# Designing a nanobody against an HTH-type transcriptional regulator

The target, an HTH-type transcriptional regulator from Bacillales: MKREGIGELDLELTPRMQLQRRMIDAIAQTMDLYGANYSFGQLYGIMFFEDRPMTLEEMKHMMSMSKSNMSYGVRSLISSGMVTKLTEKQDRKDLYMAETDFFRAFRSFFTMKLQREIDVMNEALEHVLPGLQELLEEAELSEDERERCLIDYAKIQHAVEFYQSLQQFVDELRVGDILPYKGGA

The starting nanobody, numbered sequentially along its chain like the target: QVQLVESGGGSVQPGESLRLSCQASGRGYRILRIAWYRQAPGKQRELVARITVYGIKNYGDSAWGRFTISRDNTRNTVYLQMTSLNVEDTAVYYCNGIAAPLSNPADIDEYWGRGTQVTVSS

Backbone model:
């Protein structure tokens, strides 16, 4: 399947939509770089410029995606705070809308990604650190193995310090101390 | 109502090219996606190519590398440029559209043209 290029679109879209497509592609590439699916970034970008409530069926056709992939993509964008499911419906269909304030969207997206990393690492550290402590307390531990455990313990303590600092950064990002919210009236 | 009218079909020899056109009309509607399908005698209708309102394109296996879909929004027309035609490309080619009224974007319907014959023979 061939990805759309900037030059290939020049004859097929209005000049305004060609500019929109450049930004949509840039958003998709950036989100793909950070581990999100390229198509989900395209979806957010399309919704960003449409700037109105949309149904899954409408988005599916604009994206040329399966219904299951579209539903998964919308849920992923909702969990990252980049898309919101509205309370109102149209013709009994759910409506979704993109967050158009990049400061809010960026903060939501990256705090989620970084918090997941912190959670995964902390879960491992919570197991490994006490395990090393228990090994160091065993009477049968050889002197060579004790020295290796002490070296590993120091490395693990360094990792604990790093992820504590990263947690503080995420907390500051989440409340807007680093990237303060600019939008709104 | 949306109407889709195909043109550009005809008879050609193997190796030659054809350009099909699908002109869409329908006051008060937005077209979300246009596609070309084809149906050869005794075979099921198959996707040839499609293009969305945002220019996202997909090609069926039979068209990949030989056919190009494009859209001219100023004329509300979608083109299928077919090259290196062979006898297995002989079929009725149909324009297919997905559209909704501007007043109710959630009311999505599918529309078909009546088709245009493409015949590839020596």
């Amino acid at each position: 399947m061939k990805r759309e290029g900037i030059g290939e679109l020049d004859l097929e879209l209005t000049p305004r939509m060609q500019l929109q497509r450049r930004m949509i592609d840039a958003i998709a590439q950036t989100m793909d770089l950070y581990g999100a699916n390229y198509s989900f970034g395209q979806l957010y970008g399309i919704m960003f410029f449409e700037d109105r409530p949309m149904t899954l069926e409408e988005m599916k056709h604009m994206m040329s995606m399966s219904k299951s992939n579209m539903s998964y993509g919308v849920r992923s964008l909702i969990s990252s705070g980049m898309v919101t499911k509205l309370t109102e419906k149209q013709d009994r269909k759910d409506l979704y809308m993109a967050e158009t304030d990049f400061f809010r969207a960026f903060r939501s997206f990256f705090t989620m990604k970084l918090q997941r990393e912190i959670d995964v690492m902390n879960e491992a550290l919570e197991h490994v650190l006490p395990g090393l402590q228990e090994l160091l307390e065993e009477a049968e531990l050889s002197e060579d193995e004790r020295e290796r455990c002490l070296i590993d313990y120091a490395k693990i303590q360094h990792a604990v310090e790093f992820y504590q600092s990263l947690q503080q950064f995420v907390d500051e990002l989440r409340v807007g101390d680093i990237l303060p919210y600019k939008g709104g009236a | 109502q949306v109407q889709l009218v195909e043109s550009g079909g005809g008879s050609v020899q193997p190796g030659e090219s054809l350009r099909l056109s699908c002109q869409a009309s329908g006051r008060g509607y937005r077209i979300l996606r246009i596609a070309w399908y084809r149906q050869a005698p005794g075979k099921q209708r198959e996707l040839v190519a499609r293009i969305t309102v945002y220019g996202i394109k997909n090609y069926g296996d039979s068209a990949w590398g030989r056919f190009t879909i494009s859209r001219d929004n100023t004329r509300n027309t979608v083109y299928l440029q077919m090259t290196s035609l062979n006898v297995e490309d002989t079929a009725v080619y149909y324009c297919n559209g997905i559209a909704a009224p501007l007043s109710n974007p959630a009311d999505i319907d599918e529309y078909w043209g009546r088709g245009t014959q493409v015949t590839v023979s020596s």

All structures and binding outcomes here are computed predictions, not measurements.

## Trial 1: Y54I/I98T

What happens when the binder takes Y54I in CDR2 and I98T in CDR3?

Result: The variant ranks far lower than the starting design, with no reliable pose. Y54 had nestled among target I24, I46, E50 and M62, hydrogen-bonding to E50 and, through backbone, to R21, while I98 lay against target H61. Losing the aromatic ring is a plausible cause, but the mutations are not separated.

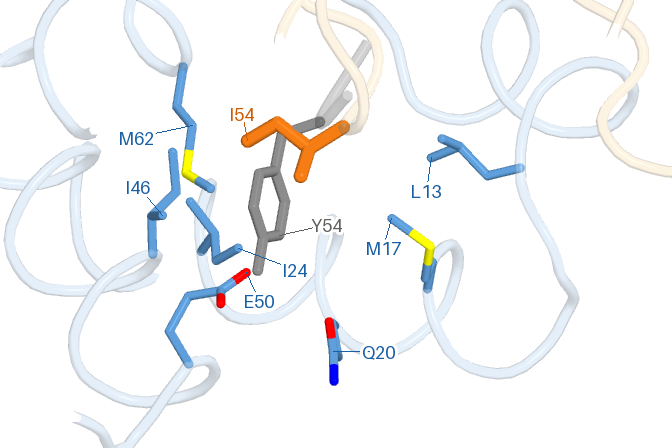
Y54I, overlaid on the earlier pose near target I24, I46, E50 and M62, with the old side chain gray, the new one orange and target residues blue. Only one of the repeated predictions is pictured each time, with dashes for its possible hydrogen bonds; the text counts only contacts that most of the models share.

## Trial 2: R33G

How does the binder fare when R33G removes a CDR1 side chain?

Result: Predicted affinity rises, and this becomes the working design. R33 only grazed target H61, and glycine makes no lasting contact. Binder T52 now rests against target S64, and Y54 against target M17. Removing a bulky, little-used side chain may let CDR2 settle closer.

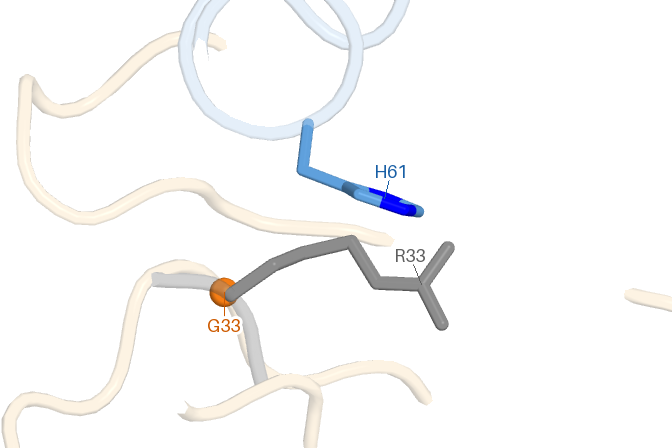
R33G beside target H61.

## Trial 3: K57N

What does K57N, replacing a CDR2 charge with a neutral amide, do?

Result: It ranks lower than the working design. Neither residue holds a steady target contact, yet CDR3 loses P105's packing on target R52 and A106's backbone hydrogen bond to target K93. Local contacts do not explain these distant losses.

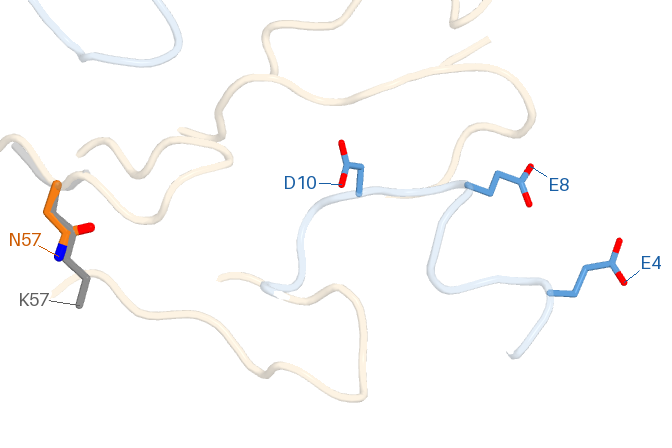
K57N near target E4, E8 and D10.

## Trial 4: Y54V

What follows from Y54V alone in CDR2?

Result: Predicted affinity falls sharply, and the complex cannot be placed with confidence. Valine is probably too short to fill tyrosine's space among target M17, I24, I46 and M62, and it has no hydroxyl for target E50. Here the loss traces to position 54 alone.

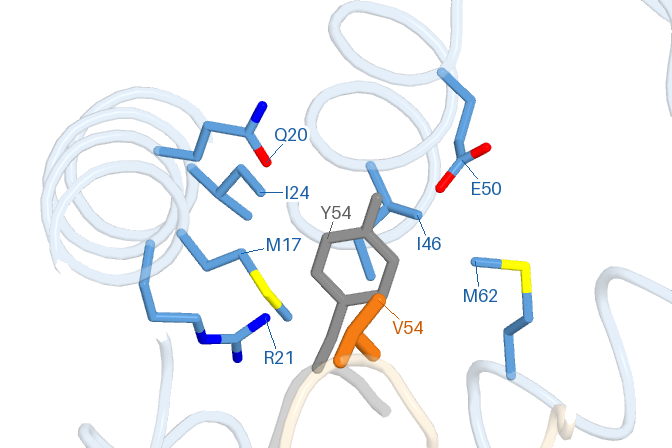
Y54V among target M17, I24, I46, E50 and M62.

## Trial 5: I98L

Does swapping isomers with I98L in CDR3 matter?

Result: The modelled interface deteriorates. Both side chains pack against target H61, so the contacts offer no explanation, though leucine's different branching may fit less snugly.

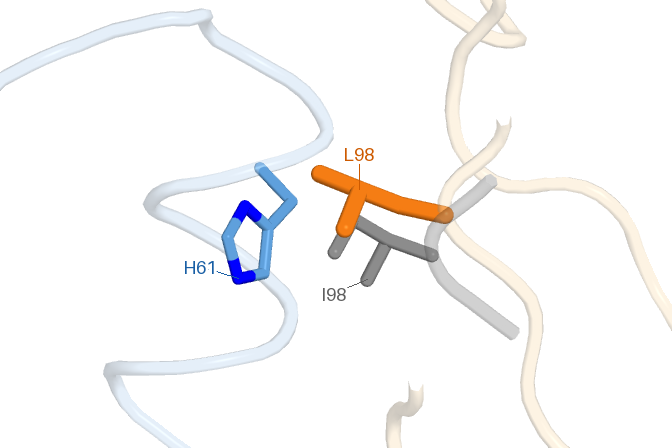
I98L against target H61.

## Trial 6: K57F

What does K57F, an aromatic substitution in CDR2, bring?

Result: The ranking is essentially unchanged, and the working design keeps K57. Where lysine had no steady partner, phenylalanine lies against target K2, E4 and G5, with a backbone-to-backbone hydrogen bond to G5. Binder P105 loses target R52, however. New contacts need not add up to a gain.

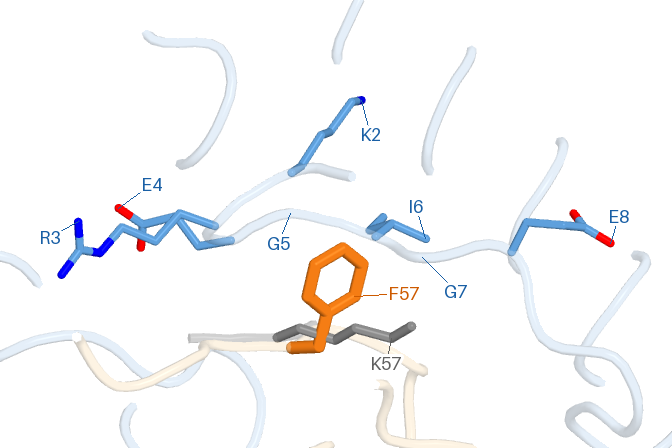
F57 from K57F beside target K2, E4 and G5.

## Trial 7: I56R

How does CDR2 respond to the added charge of I56R?

Result: The variant ranks far lower and has no dependable pose. I56 packed against target M63, a nonpolar pairing that a long, charged arginine probably cannot reproduce.

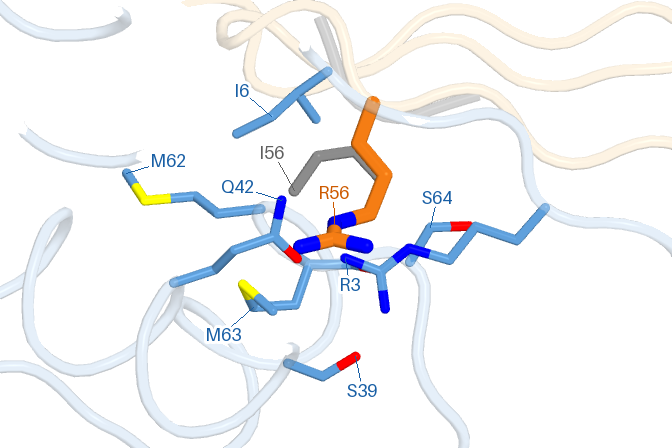
I56R, overlaid on the earlier pose near target R3, M62, M63 and S64.

## Trial 8: V53P/K57I

What comes of combining V53P and K57I in CDR2?

Result: Predicted affinity is lower. V53 brushed target L13, M17 and M62, whereas proline brushes only L13 and M17. Position 57 still has no steady partner. The pose shifts: binder L32 gains target M62, but Y54 loses it, T52 loses target S64, and P105 loses target R52. Proline may distort the loop, although either mutation could be responsible.

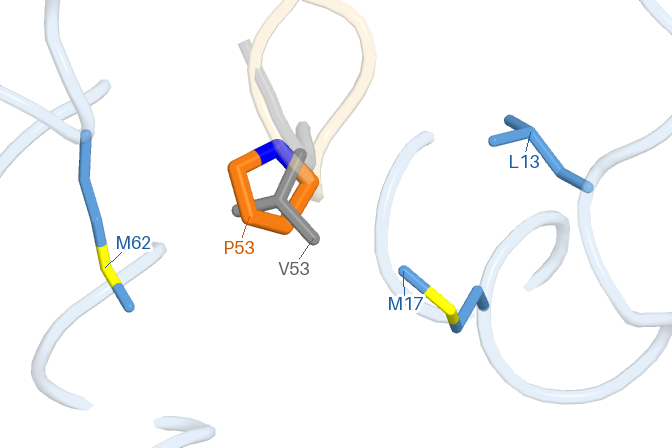
V53P near target L13, M17 and M62.

## Trial 9: V53T/G55K

What if CDR2 becomes more polar through V53T/G55K?

Result: Predicted affinity drops steeply, with no trustworthy pose. V53 lightly touched target L13, M17 and M62, and G55 skimmed target R21. Threonine may suit those nonpolar neighbours poorly, or lysine may repel R21. The pair cannot tell us which.

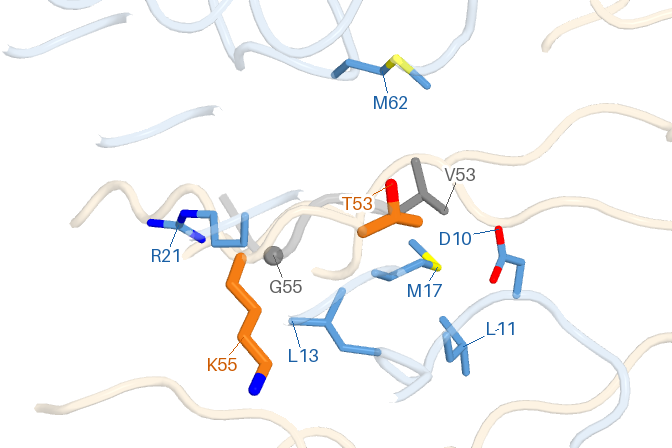
V53T/G55K near target L13, M17, R21 and M62.

## Trial 10: G55V/P105Y

How do G55V in CDR2 and P105Y in CDR3 fare together?

Result: The modelled interface improves, making this the working design. Where glycine skimmed target R21, V55 packs against target E12 and L13. Y105 lies on target R52, as proline did. The pose shifts, and binder L32 reaches target M62, K57 forms a salt bridge with target E12, and N73 pairs backbones with target L11. Valine may fill a gap and tyrosine may offer arginine a broader face, but neither earns separate credit.

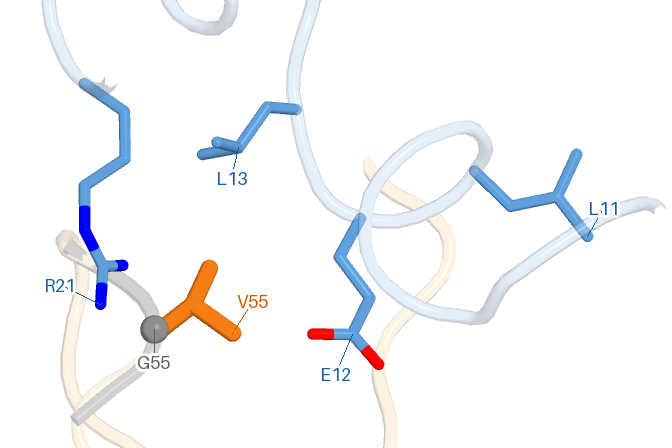
G55V near target L11, E12, L13 and R21.

## Trial 11: N104K

What is the effect of N104K, a positive charge in CDR3?

Result: It ranks lower than the working design. Asparagine hydrogen-bonded to target Q90 and D91, while lysine forms a salt bridge with D91 alone. The pose moves, and binder L32 loses target E58. The compact amide seems to suit this loop better than a long, flexible charge.

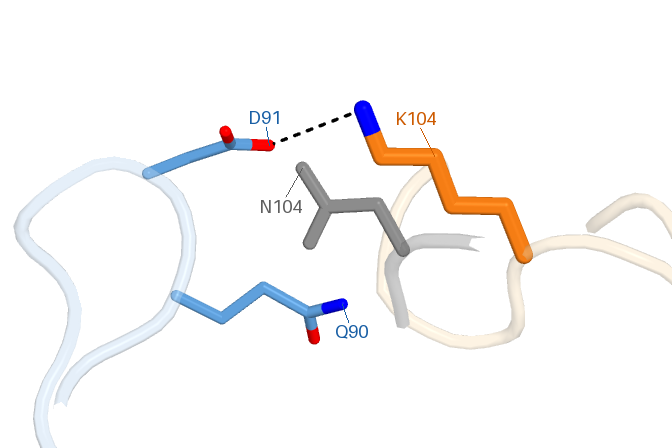
N104K beside target Q90 and D91.

## Trial 12: I51W/D107K

What happens with I51W in CDR2 and D107K in CDR3?

Result: The variant ranks far lower, and its placement is uncertain. I51 made only glancing contact with target E12, as did D107 with target D91. Such light contacts do not explain the loss, though tryptophan's bulk or the charge reversal could disturb the binder's loops.

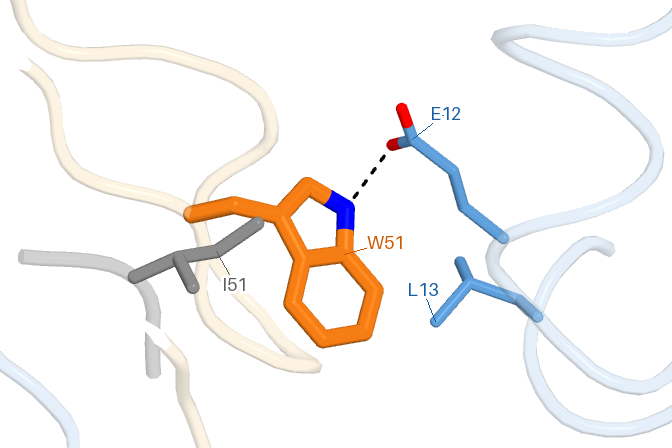
I51W near target E12 and L13.

## Trial 13: N58D

What does turning a CDR2 amide into an acid with N58D do?

Result: Predicted affinity is higher, and the working design adopts D58. Aspartate keeps asparagine's hydrogen bond to target S64, adds packing against target M1 and R3, and forms a salt bridge with R3. Binder T52 loses its packing on S64. Adding a complementary charge with almost no change in shape probably outweighs that loss.

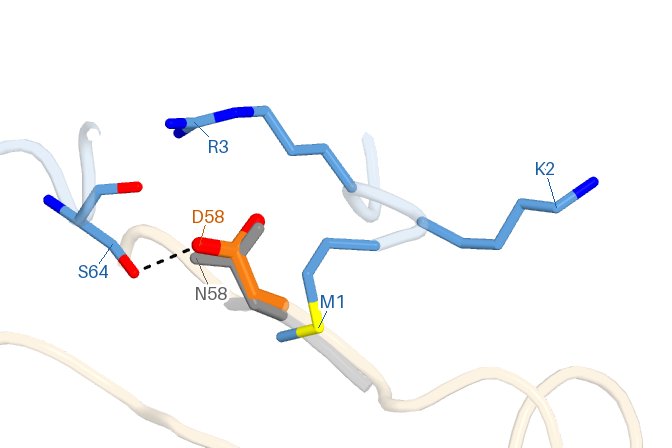
N58D among target M1, K2, R3 and S64.

## Trial 14: I51V/D58S

How does the binder take the smaller CDR2 side chains of I51V/D58S?

Result: Predicted affinity falls. Serine still hydrogen-bonds to target S64 but gives up M1 and R3, and V51 loses isoleucine's faint contact with target E12. Binder T52 regains S64, while L32 loses target M62 and framework R71 loses its hydrogen bonding to E12. The missing salt bridge fits the previous trial's lesson, though I51V may contribute.

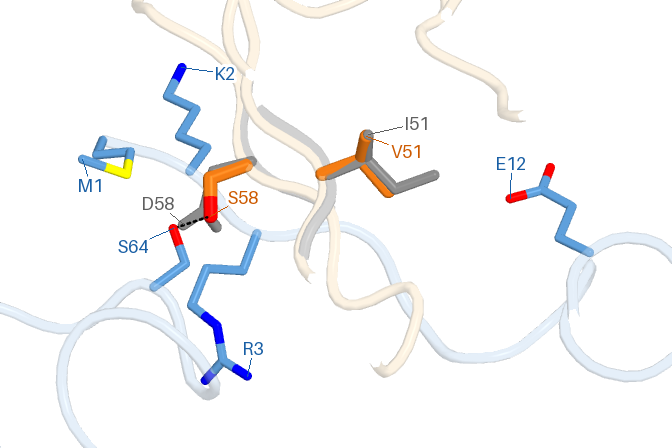
I51V/D58S near target M1, R3, E12 and S64.

## Trial 15: R30H/Y54F

What results from R30H in CDR1 with Y54F in CDR2?

Result: The modelled interface deteriorates. R30 formed a salt bridge with target E50, despite lying near the like-charged target R52, whereas histidine packs on target M62. F54 keeps most of tyrosine's contacts but loses target I24 and the hydrogen bond to E50. Binder I56 gains target R3, and N73 loses target L11. Both mutations remove a polar partner from E50, a likely shared cost.

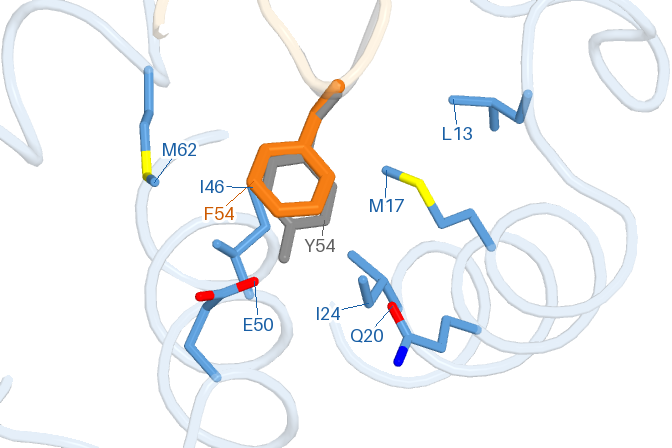
Y54F among target M17, I24, I46, E50 and M62.

## Trial 16: K57H/N104S

Where do K57H in CDR2 and N104S in CDR3 leave the design?

Result: Predicted affinity is far lower, and no convincing pose emerges. In the working design, K57 packs and pairs backbones with target E4 and forms a salt bridge with target E12, while N104 hydrogen-bonds to target Q90 and D91. Mostly neutral histidine and short serine may weaken both sites, in unknown shares.

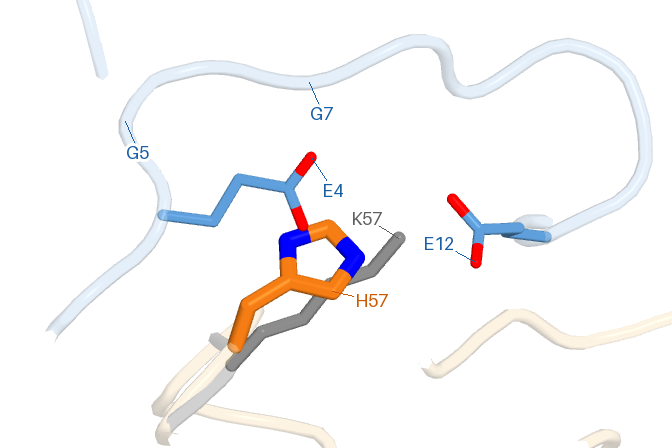
K57H, overlaid on the earlier pose near target E4, G5, G7 and E12.

## Trial 17: I98V

Does trimming one carbon from CDR3 with I98V matter?

Result: The variant ranks lower. Valine still packs against target H61, while binder N73 loses its backbone hydrogen bond to target L11. Since leucine also ranked lower, isoleucine's particular length and branching may both count.

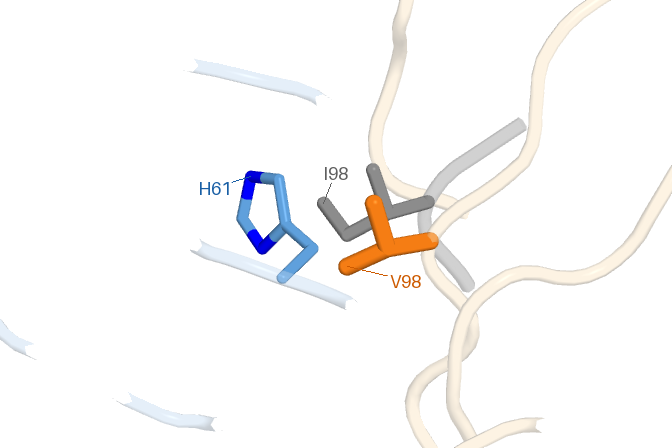
I98V against target H61.

## What the target wants from a binder

The best design carries R33G/G55V/N58D/P105Y and ranks far higher than the start, with a confidently modelled interface.

Its sequence: QVQLVESGGGSVQPGESLRLSCQASGRGYRILGIAWYRQAPGKQRELVARITVYVIKDYGDSAWGRFTISRDNTRNTVYLQMTSLNVEDTAVYYCNGIAAPLSNYADIDEYWGRGTQVTVSS

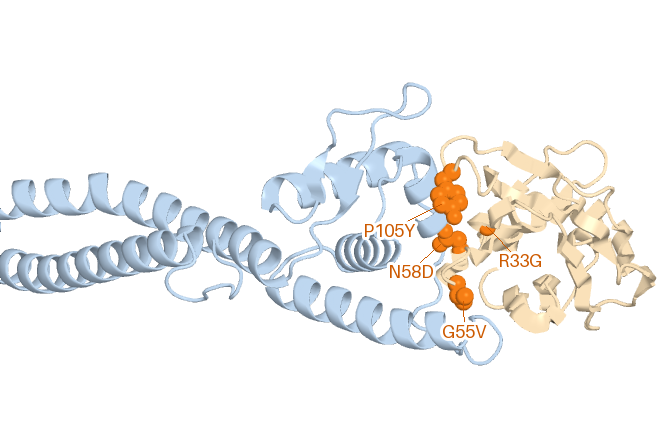
The whole final complex, with the target pale blue, the binder pale orange and side chains that differ from the start shown as orange spheres.

The predictions favor an interface centred on CDR2. Binder position 54 suits tyrosine, with its ring among target M17, I24, I46 and M62 and its hydroxyl available to E50, which binder R30 also engages. Nonpolar V53 and I56 cover target M62 and M63. Complementary charges sit alongside them: binder D58 meets target R3, and K57 meets target E12.

In CDR3, the predictions favor isoleucine at 98 against target H61 and asparagine at 104 for target Q90 and D91. They prefer glycine to arginine at CDR1 position 33, and support V55 and Y105 as a pair.

They argue against small aliphatic residues at 54, arginine at 56, lysine at 104 and even conservative swaps at 98. Above all, they favor keeping the nonpolar packing intact while adding charge where it preserves an existing hydrogen bond and meets an opposite charge, as D58 does.